# Antibody mutations against a bacterial aminomethyltransferase C-terminal domain-containing protein

Target sequence: MLRKIRDEGPSRKLAAFSMIGRGIPRHGYVISDGQNAIGEVSSGGPSPTLDMNIGMGYVPIEYSTLGSTIFIEIRGRPVEAKVTTLPFYTRRRNA

Starting antibody Fv: VH: EVQLVESGGGLVKPGGSLKLSCTASGFTFSDYEMSWVRQTPEKRLEWVAFIIASGLFSYYPDTVKGRFTISRDNAENTLYLQMSSLKSEDTAIYYCARSNSNAMNYWGLGTTLTVSS VL: DIQMTQSPSSLSASLGGRVTITCKASQDIHGELAWYQHKPGKGPRLLIHYTNYLQPGIPSRFSGSGSGRDYSFSISNLEPEDVATYYCLQDDDLPSFGAGTKLELK

Modelled complex:
Amino acid sequence: MLRKIRDEGPSRKLAAFSMIGRGIPRHGYVISDGQNAIGEVSSGGPSPTLDMNIGMGYVPIEYSTLGSTIFIEIRGRPVEAKVTTLPFYTRRRNA
Amino acid sequence: EVQLVESGGGLVKPGGSLKLSCTASGFTFSDYEMSWVRQTPEKRLEWVAFIIASGLFSYYPDTVKGRFTISRDNAENTLYLQMSSLKSEDTAIYYCARSNSNAMNYWGLGTTLTVSS
Amino acid sequence: DIQMTQSPSSLSASLGGRVTITCKASQDIHGELAWYQHKPGKGPRLLIHYTNYLQPGIPSRFSGSGSGRDYSFSISNLEPEDVATYYCLQDDDLPSFGAGTKLELK
Repeated sequence: MLRKIRDEGPSRKLAAFSMIGRGIPRHGYVISDGQNAIGEVSSGGPSPTLDMNIGMGYVPIEYSTLGSTIFIEIRGRPVEAKVTTLPFYTRRRNA
Repeated sequence: EVQLVESGGGLVKPGGSLKLSCTASGFTFSDYEMSWVRQTPEKRLEWVAFIIASGLFSYYPDTVKGRFTISRDNAENTLYLQMSSLKSEDTAIYYCARSNSNAMNYWGLGTTLTVSS
Repeated sequence: DIQMTQSPSSLSASLGGRVTITCKASQDIHGELAWYQHKPGKGPRLLIHYTNYLQPGIPSRFSGSGSGRDYSFSISNLEPEDVATYYCLQDDDLPSFGAGTKLELK
């Protein structure tokens, strides 16, 4: 088990997400699939511009599909979130 | 436009049961957490239950835990509150509320439950 | 269970005046506090979330502040439509409301 995981090494990706349920994602909160831990919040907070709470965290690549559901464990409760594009991605406009 | 319409309130004797419904329209119901909140005759607001968007988890305060069950039918855009072992202190106006990640930001007009002999 | 102590229970103030309502939590709620307005025959209306984030469409004469266990809500330049009952709500743990403050105009 540990040998297989180490040898294949889960490819991990920084995923952005928006909260569906009530709560603010904070550094160190567990990211889960509803049952098992899959990652950890690296940053998060309110977004007044988007009128929602947003965050980022590293997850295995299979959990980084845009629009998919992940959970942020807040005070021991799984709170739903949706994987989104990175909020800092700035598309350069043509002139 | 967002609408939440509660129904099913009425007069029930102590120890009785009643099921409330809340029909939602104007938004994608399955994307939102939903809650029941009640206003007592003393004008207190009390949170009664909430259920996450997928329906996988539900939460209750100790005052109603074991007596009330929140559920949702995402295909029918309907939220429910099944209440049993009703007490006089359950007399209230019951509101259905939709939450975004910040707060309960849309509310219905409520349906009234009276528990009396 | 987080208990919210809201005061005062009622207020009477003049048009154009300013009022302040407070809520004290039984434990640190980390700024996760909302303020609601409630008028008879309507559902509660969200005014402020996360201590001081004003909801879209709510006038800037409504404001909130606080941290830890101690939170305040103020209305300046009072208008007739501000007659209502106001409630705080903590959402740091399972939700709980303050007892409410009834605002009347003189």

The site combines strands with loops and is rich in arginine (Arg22, Arg26, Arg75, Arg77). It also offers acidic Asp51 and Glu80 and nonpolar Met19, Ile24, Pro46, Pro48 and Pro78.

Antibody residues are marked VH or VL and numbered sequentially along each chain; unmarked residues belong to the target. Each variant is compared with the parent, the best design so far. All structures and binding effects come from computer prediction, not measurement.

## VL His30→Asp

Problem: What does an acid do at this CDR-L1 position?

Solution: It is predicted to be tolerated, and the parent stays. A hydrogen bond to Arg75 gives way to a salt bridge, backbone hydrogen bond and packing with Arg26, apparently an even trade.

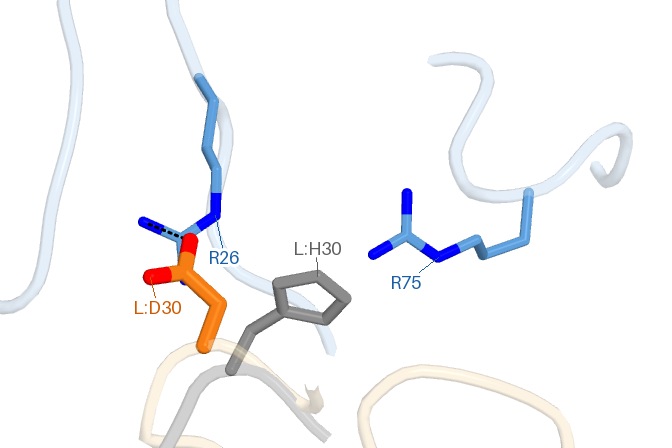
VL His30→Asp near Arg26 and Arg75, with the old side chain gray, the new one orange and target residues blue. These views use one predicted model apiece and draw its polar contacts as dashes; the description keeps to bonds found in a majority of the models.

## VH Asn100→Ser + VH Asn102→Arg + VL Leu94→Pro

Problem: How do these changes to both CDR3 loops fare?

Solution: The variant scores far below the parent. VH Arg102 reaches Ser47, Met52 and Asn53 but loses the asparagine's hydrogen bonds to Asp51. VL Pro94 gives up packing on Arg77, while VH position 100 remains peripheral. The losses may explain the drop, but no mutation is isolated.

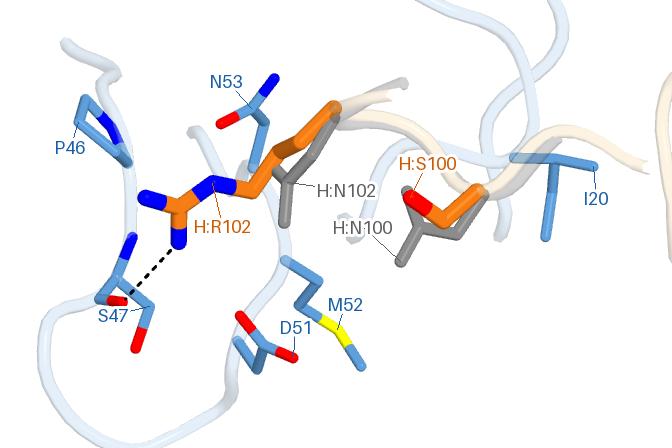
VH Asn100→Ser + VH Asn102→Arg near Ser47, Asp51, Met52 and Asn53.

## VH Ala53→Tyr + VL Asp28→Glu + VL Asp93→Gln

Problem: What follows when three CDRs change together?

Solution: The modelled interface deteriorates sharply, leaving no reliable binding geometry. In the parent, the VH Ala53 backbone hydrogen-bonds to Glu80, VL Asp93 pairs with Arg77, and VL Asp28 only grazes Arg75. Crowding near Glu80 or the lost charge could be responsible.

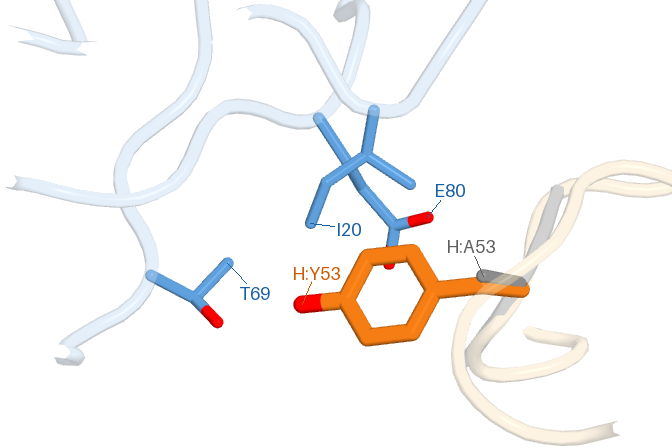
VH Ala53→Tyr, overlaid on the parent's pose, near Ile20, Thr69 and Glu80.

## VL Asp28→His

Problem: Does replacing this CDR-L1 acid matter?

Solution: The variant scores level with the parent, which is retained. Aspartate only brushes Arg75 and histidine makes no consistent contact, so little seems to be at stake.

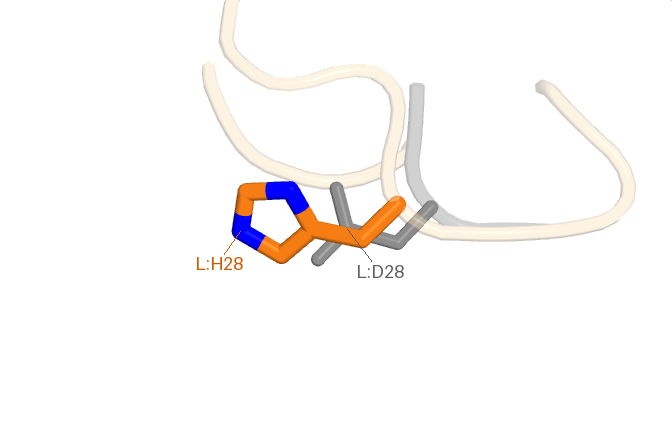
VL Asp28→His, with no target residue close enough to draw.

## VH Glu33→Ser + VH Tyr59→Glu + VH Asn100→Ser

Problem: What happens with a mutation in each VH CDR?

Solution: The combination is predicted to be very damaging, and the model cannot place the antibody confidently. It removes the VH Glu33 salt bridge to Arg22 and the VH Tyr59 ring lying against Arg77. Either seems a likelier cause than peripheral VH position 100.

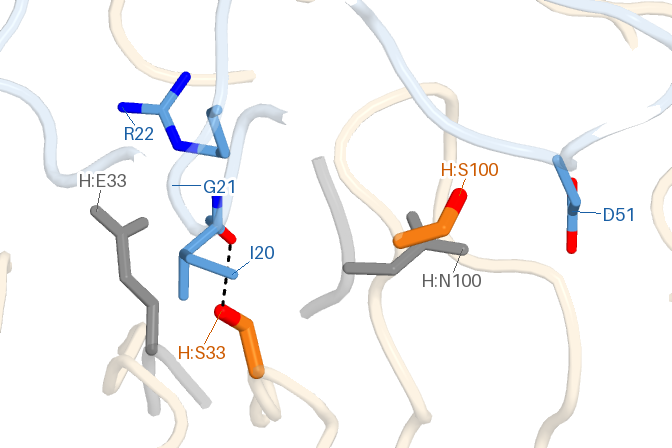
VH Glu33→Ser + VH Asn100→Ser near Ile20, Gly21, Arg22 and Asp51.

## VH Ile52→Tyr

Problem: How does an aromatic ring fare here in CDR-H2?

Solution: The score is about unchanged, so the parent stands. Isoleucine packs against Glu80; tyrosine also covers Gly21, Pro78 and Val79 and hydrogen-bonds to the Pro78 backbone. Packing lost elsewhere, on Gly21 and Arg22, may offset this.

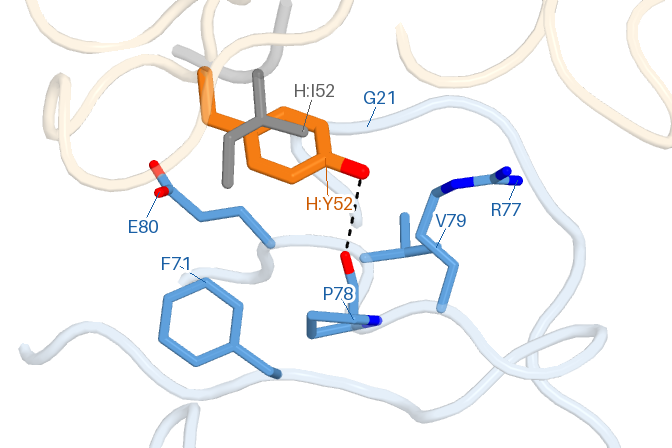
VH Ile52→Tyr near Gly21, Pro78, Val79 and Glu80.

## VH Glu33→Met + VH Ser99→Lys + VL Leu94→Ile

Problem: What does this shift toward positive charge do?

Solution: The variant falls far below the parent, with no dependable pose. VH Glu33 and VH Ser99 both engage Arg22 in the parent, so removing the acid and adding lysine plausibly repels that arginine. The conservative VL swap, at a position packing on Arg77, cannot be judged separately.

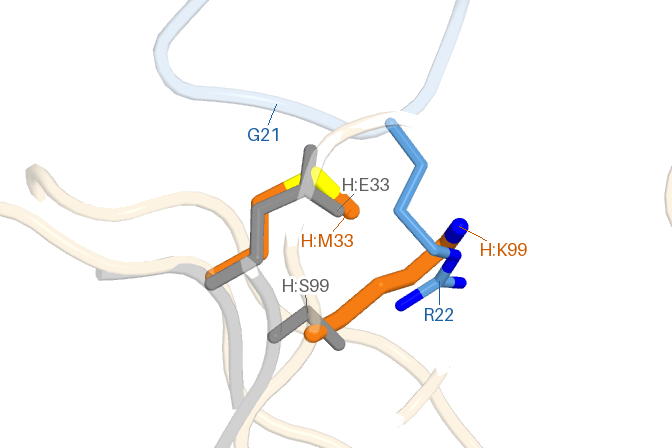
VH Glu33→Met + VH Ser99→Lys, overlaid on the parent's pose, near Gly21 and Arg22.

## VH Ile52→Leu + VH Asn102→Tyr + VL Glu32→Ile

Problem: How do these mutations in CDR-H2, CDR-H3 and CDR-L1 fare?

Solution: The modelled interface improves, and this variant becomes the parent. Where asparagine bonded only to Asp51, VH Tyr102 packs across Ser47, Pro48, Asp51 and Met52, hydrogen-bonding to Asn53 and the Ser47 and Met52 backbones. VH Leu52 still rests on Glu80. VL Ile32 keeps the Ile24 packing but loses a salt bridge to Arg26. The tyrosine's wider coverage is a plausible but unisolated cause.

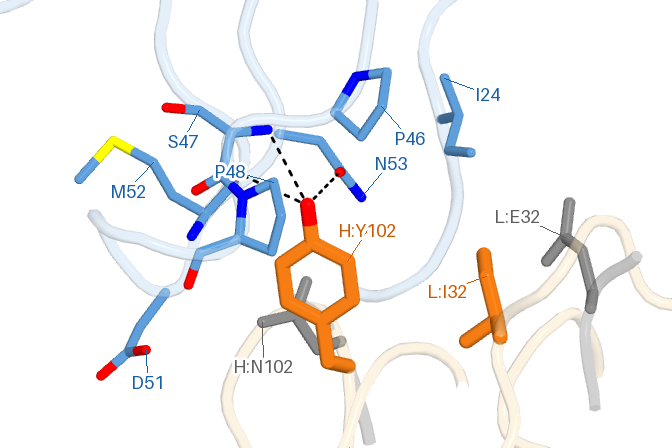
VH Asn102→Tyr + VL Glu32→Ile near Ile24, Ser47, Pro48, Asp51, Met52 and Asn53.

## VH Ser101→Thr

Problem: What does one added methyl group do in CDR-H3?

Solution: The variant is predicted to bind more weakly and is dropped. Serine hydrogen-bonds to the Met19 and Gly21 backbones, whereas threonine only packs against these residues. Branching probably keeps the hydroxyl out of position.

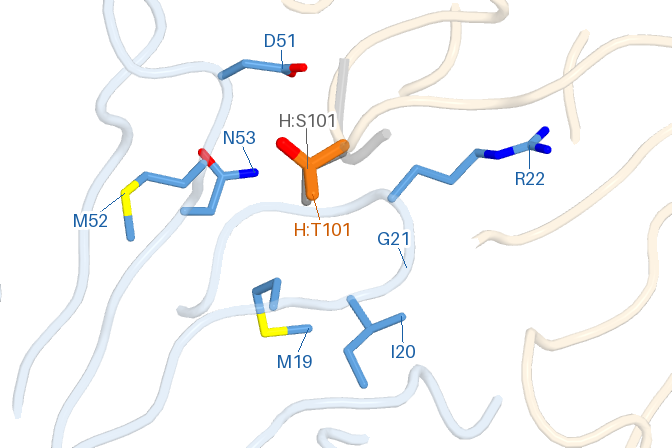
VH Ser101→Thr near Met19, Gly21 and Met52.

## VH Ser35→Lys

Problem: What is the effect of lysine at the end of CDR-H1?

Solution: It is predicted to be damaging, so serine stays. Serine sits at the fringe of Arg22; lysine finds no lasting contact, and VH Phe50 stops packing on that arginine. A long, positive side chain may disturb its surroundings.

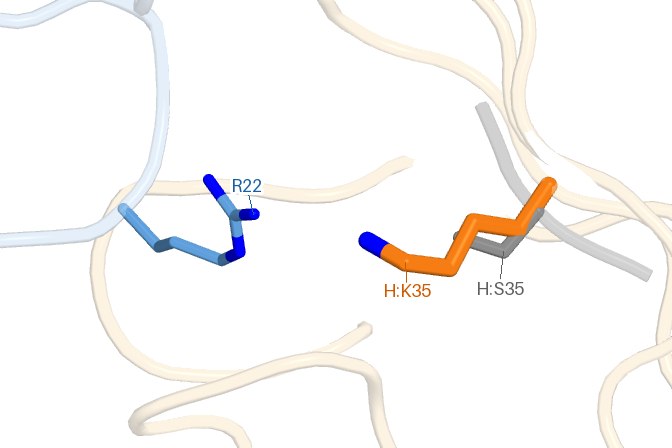
VH Ser35→Lys near Arg22.

## VL Ile32→Trp

Problem: How does a large ring fare in CDR-L1?

Solution: The variant scores below the parent and is set aside. Tryptophan adds Gly23 to the Ile24 packing, but VH Glu33 loses contact with Gly21 and VH Phe50 with Arg22. The bulk may shift how that target loop sits.

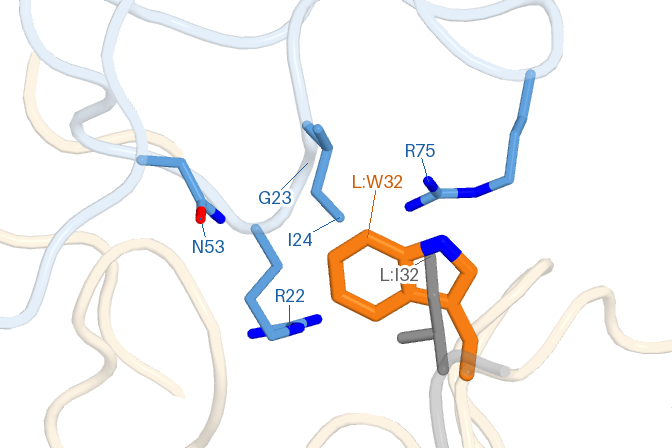
VL Ile32→Trp, with the parent overlaid on the new pose, near Arg22, Gly23 and Ile24.

## VL Pro56→Phe

Problem: What does phenylalanine do at the edge of CDR-L2?

Solution: It is predicted to be tolerated, and the parent is kept. Proline has no stable contact, while the ring reaches Ala95, the target's last residue. A probably mobile chain end would offer little grip.

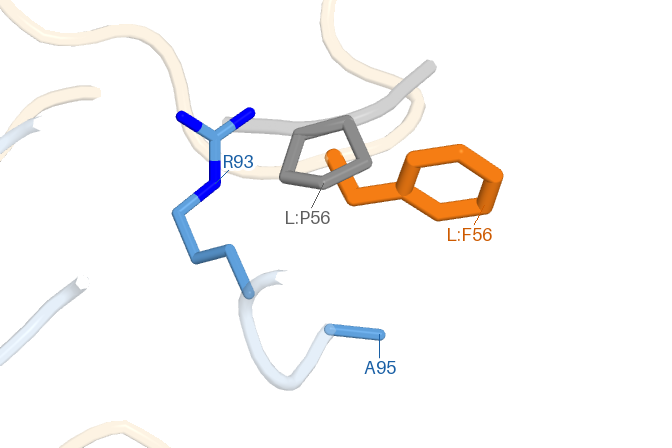
VL Pro56→Phe near Arg93 and Ala95.

## VH Ala53→Asn + VL Tyr53→Met + VL Asp93→Trp

Problem: What results from changing both CDR2 loops and CDR-L3?

Solution: The variant scores far below the parent, and its placement is uncertain. It removes the VL Tyr53 ring from Pro48 and the VL Asp93 salt bridge from Arg77. The earlier variant altering both VH Ala53 and VL Asp93 fares similarly, suggesting that at least one matters.

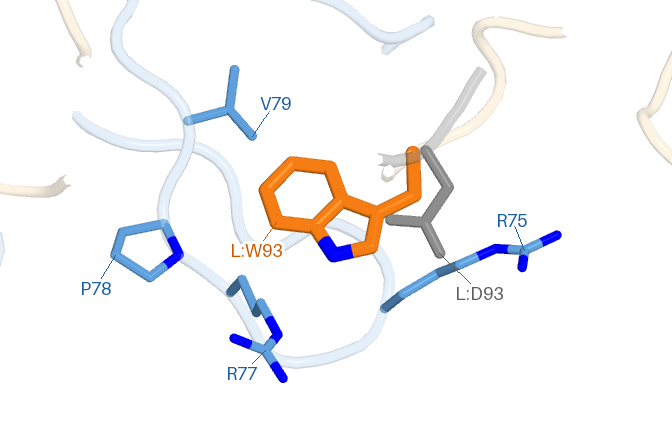
VL Asp93→Trp near Arg75, Arg77, Pro78 and Val79.

## VH Leu52→Thr + VH Ser54→Gln + VH Tyr102→Ser

Problem: How do these polar replacements in CDR-H2 and CDR-H3 fare?

Solution: The modelled interface deteriorates, and the parent remains. VH Thr52 still packs on Glu80. VH Gln54 gains Thr69 but loses the serine's side-chain bond to Glu80, and VH Ser102 merely skims Asn53. Losing the tyrosine's broad contact may matter most, though the effects are not separated.

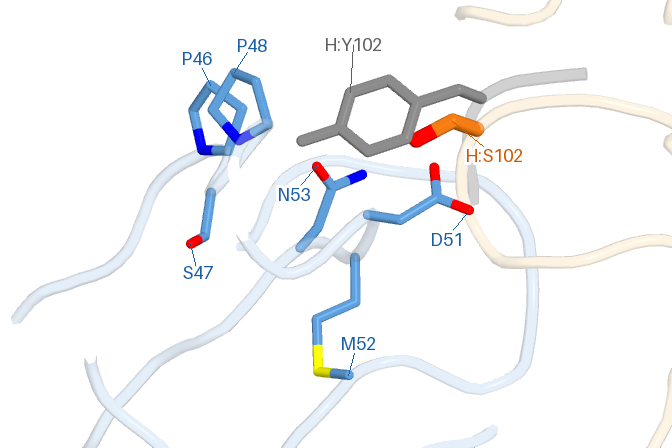
VH Tyr102→Ser near Ser47, Pro48, Asp51, Met52 and Asn53.

## VH Ser99→Trp

Problem: What does tryptophan do at the base of CDR-H3?

Solution: The score barely moves, so serine is retained. A hydrogen bond to Arg22 becomes ring packing, and since aromatic faces suit arginine, one may substitute for the other.

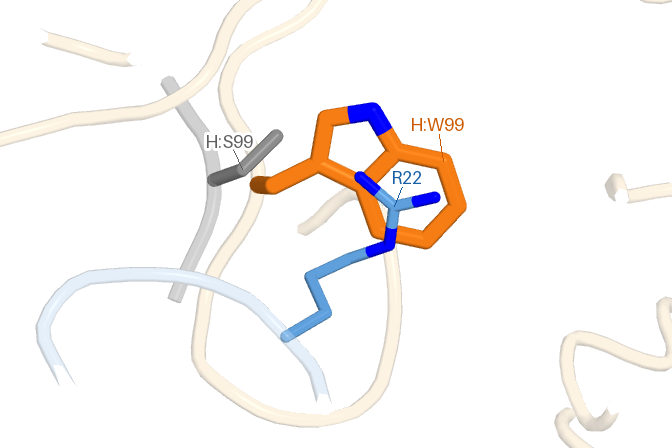
VH Ser99→Trp near Arg22.

## VL Asp92→Tyr

Problem: What happens when a CDR-L3 acid becomes aromatic?

Solution: The mutation is predicted to be advantageous and is carried forward. The salt bridge to Arg75 is replaced by packing and a backbone hydrogen bond. A ring against this loop arginine may be worth more than a charge pair competing with water.

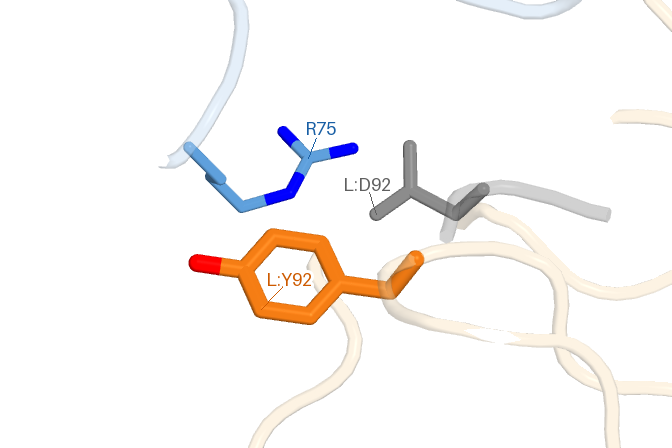
VL Asp92→Tyr near Arg75.

## VL Ile32→Glu

Problem: What does restoring the original CDR-L1 residue do?

Solution: The variant is predicted to bind more tightly and becomes the parent. Glutamate keeps the Ile24 packing and recovers the Arg26 salt bridge, while VL Tyr92 gains a side-chain hydrogen bond to Arg75. This suggests that the earlier triple mutation gains through its VH changes, despite the isoleucine.

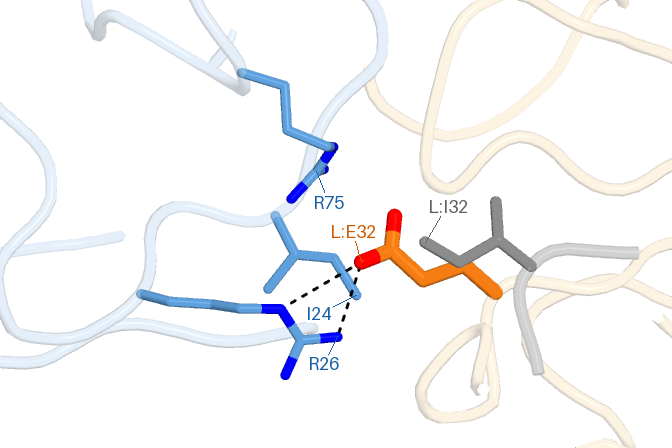
VL Ile32→Glu near Ile24, Arg26 and Arg75.

## What the predictions favor

The best design carries VH Ile52→Leu + VH Asn102→Tyr + VL Asp92→Tyr. It scores far above the start, with a confidently predicted interface.

Final sequence: VH: EVQLVESGGGLVKPGGSLKLSCTASGFTFSDYEMSWVRQTPEKRLEWVAFILASGLFSYYPDTVKGRFTISRDNAENTLYLQMSSLKSEDTAIYYCARSNSYAMNYWGLGTTLTVSS VL: DIQMTQSPSSLSASLGGRVTITCKASQDIHGELAWYQHKPGKGPRLLIHYTNYLQPGIPSRFSGSGSGRDYSFSISNLEPEDVATYYCLQDYDLPSFGAGTKLELK

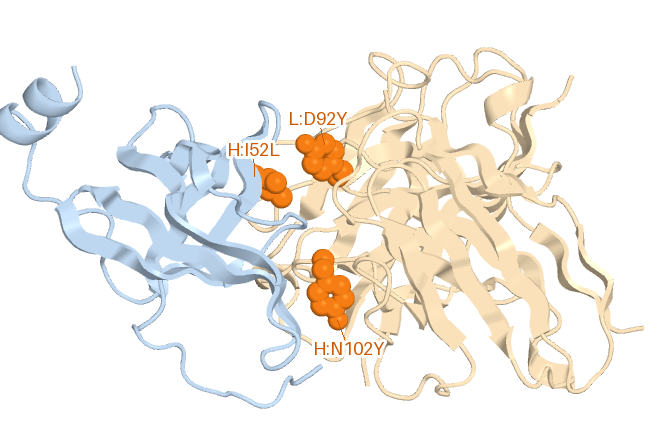
The final complex, with the target pale blue, the antibody pale orange and side chains differing from the start as orange spheres.

The predictions favor a suitable partner for each target arginine: VH Glu33 and VL Asp91 for Arg22, VL Glu32 for Arg26, and VL Asp93 for Arg77, flanked by VH Tyr59 and VL Leu94. Of these, only VL Glu32 is tested alone. Against Arg75, tyrosine at VL position 92 outscores an acid.

Elsewhere, the favored design has small VH Ser101 against the target backbone, aromatic VH Tyr102 over Asp51 and Met52, and VL Tyr50 and VL Tyr53 on the Ile24, Pro46 and Pro48 patch. VH Leu52, VH Ala53 and VH Ser54 meet Glu80 with packing and hydrogen bonds.

The predictions disfavor lysine near Arg22, threonine at VH position 101, tryptophan at VL position 32, and combinations that remove VH Glu33 or VL Asp93. Extra contacts alone do not guarantee a predicted gain.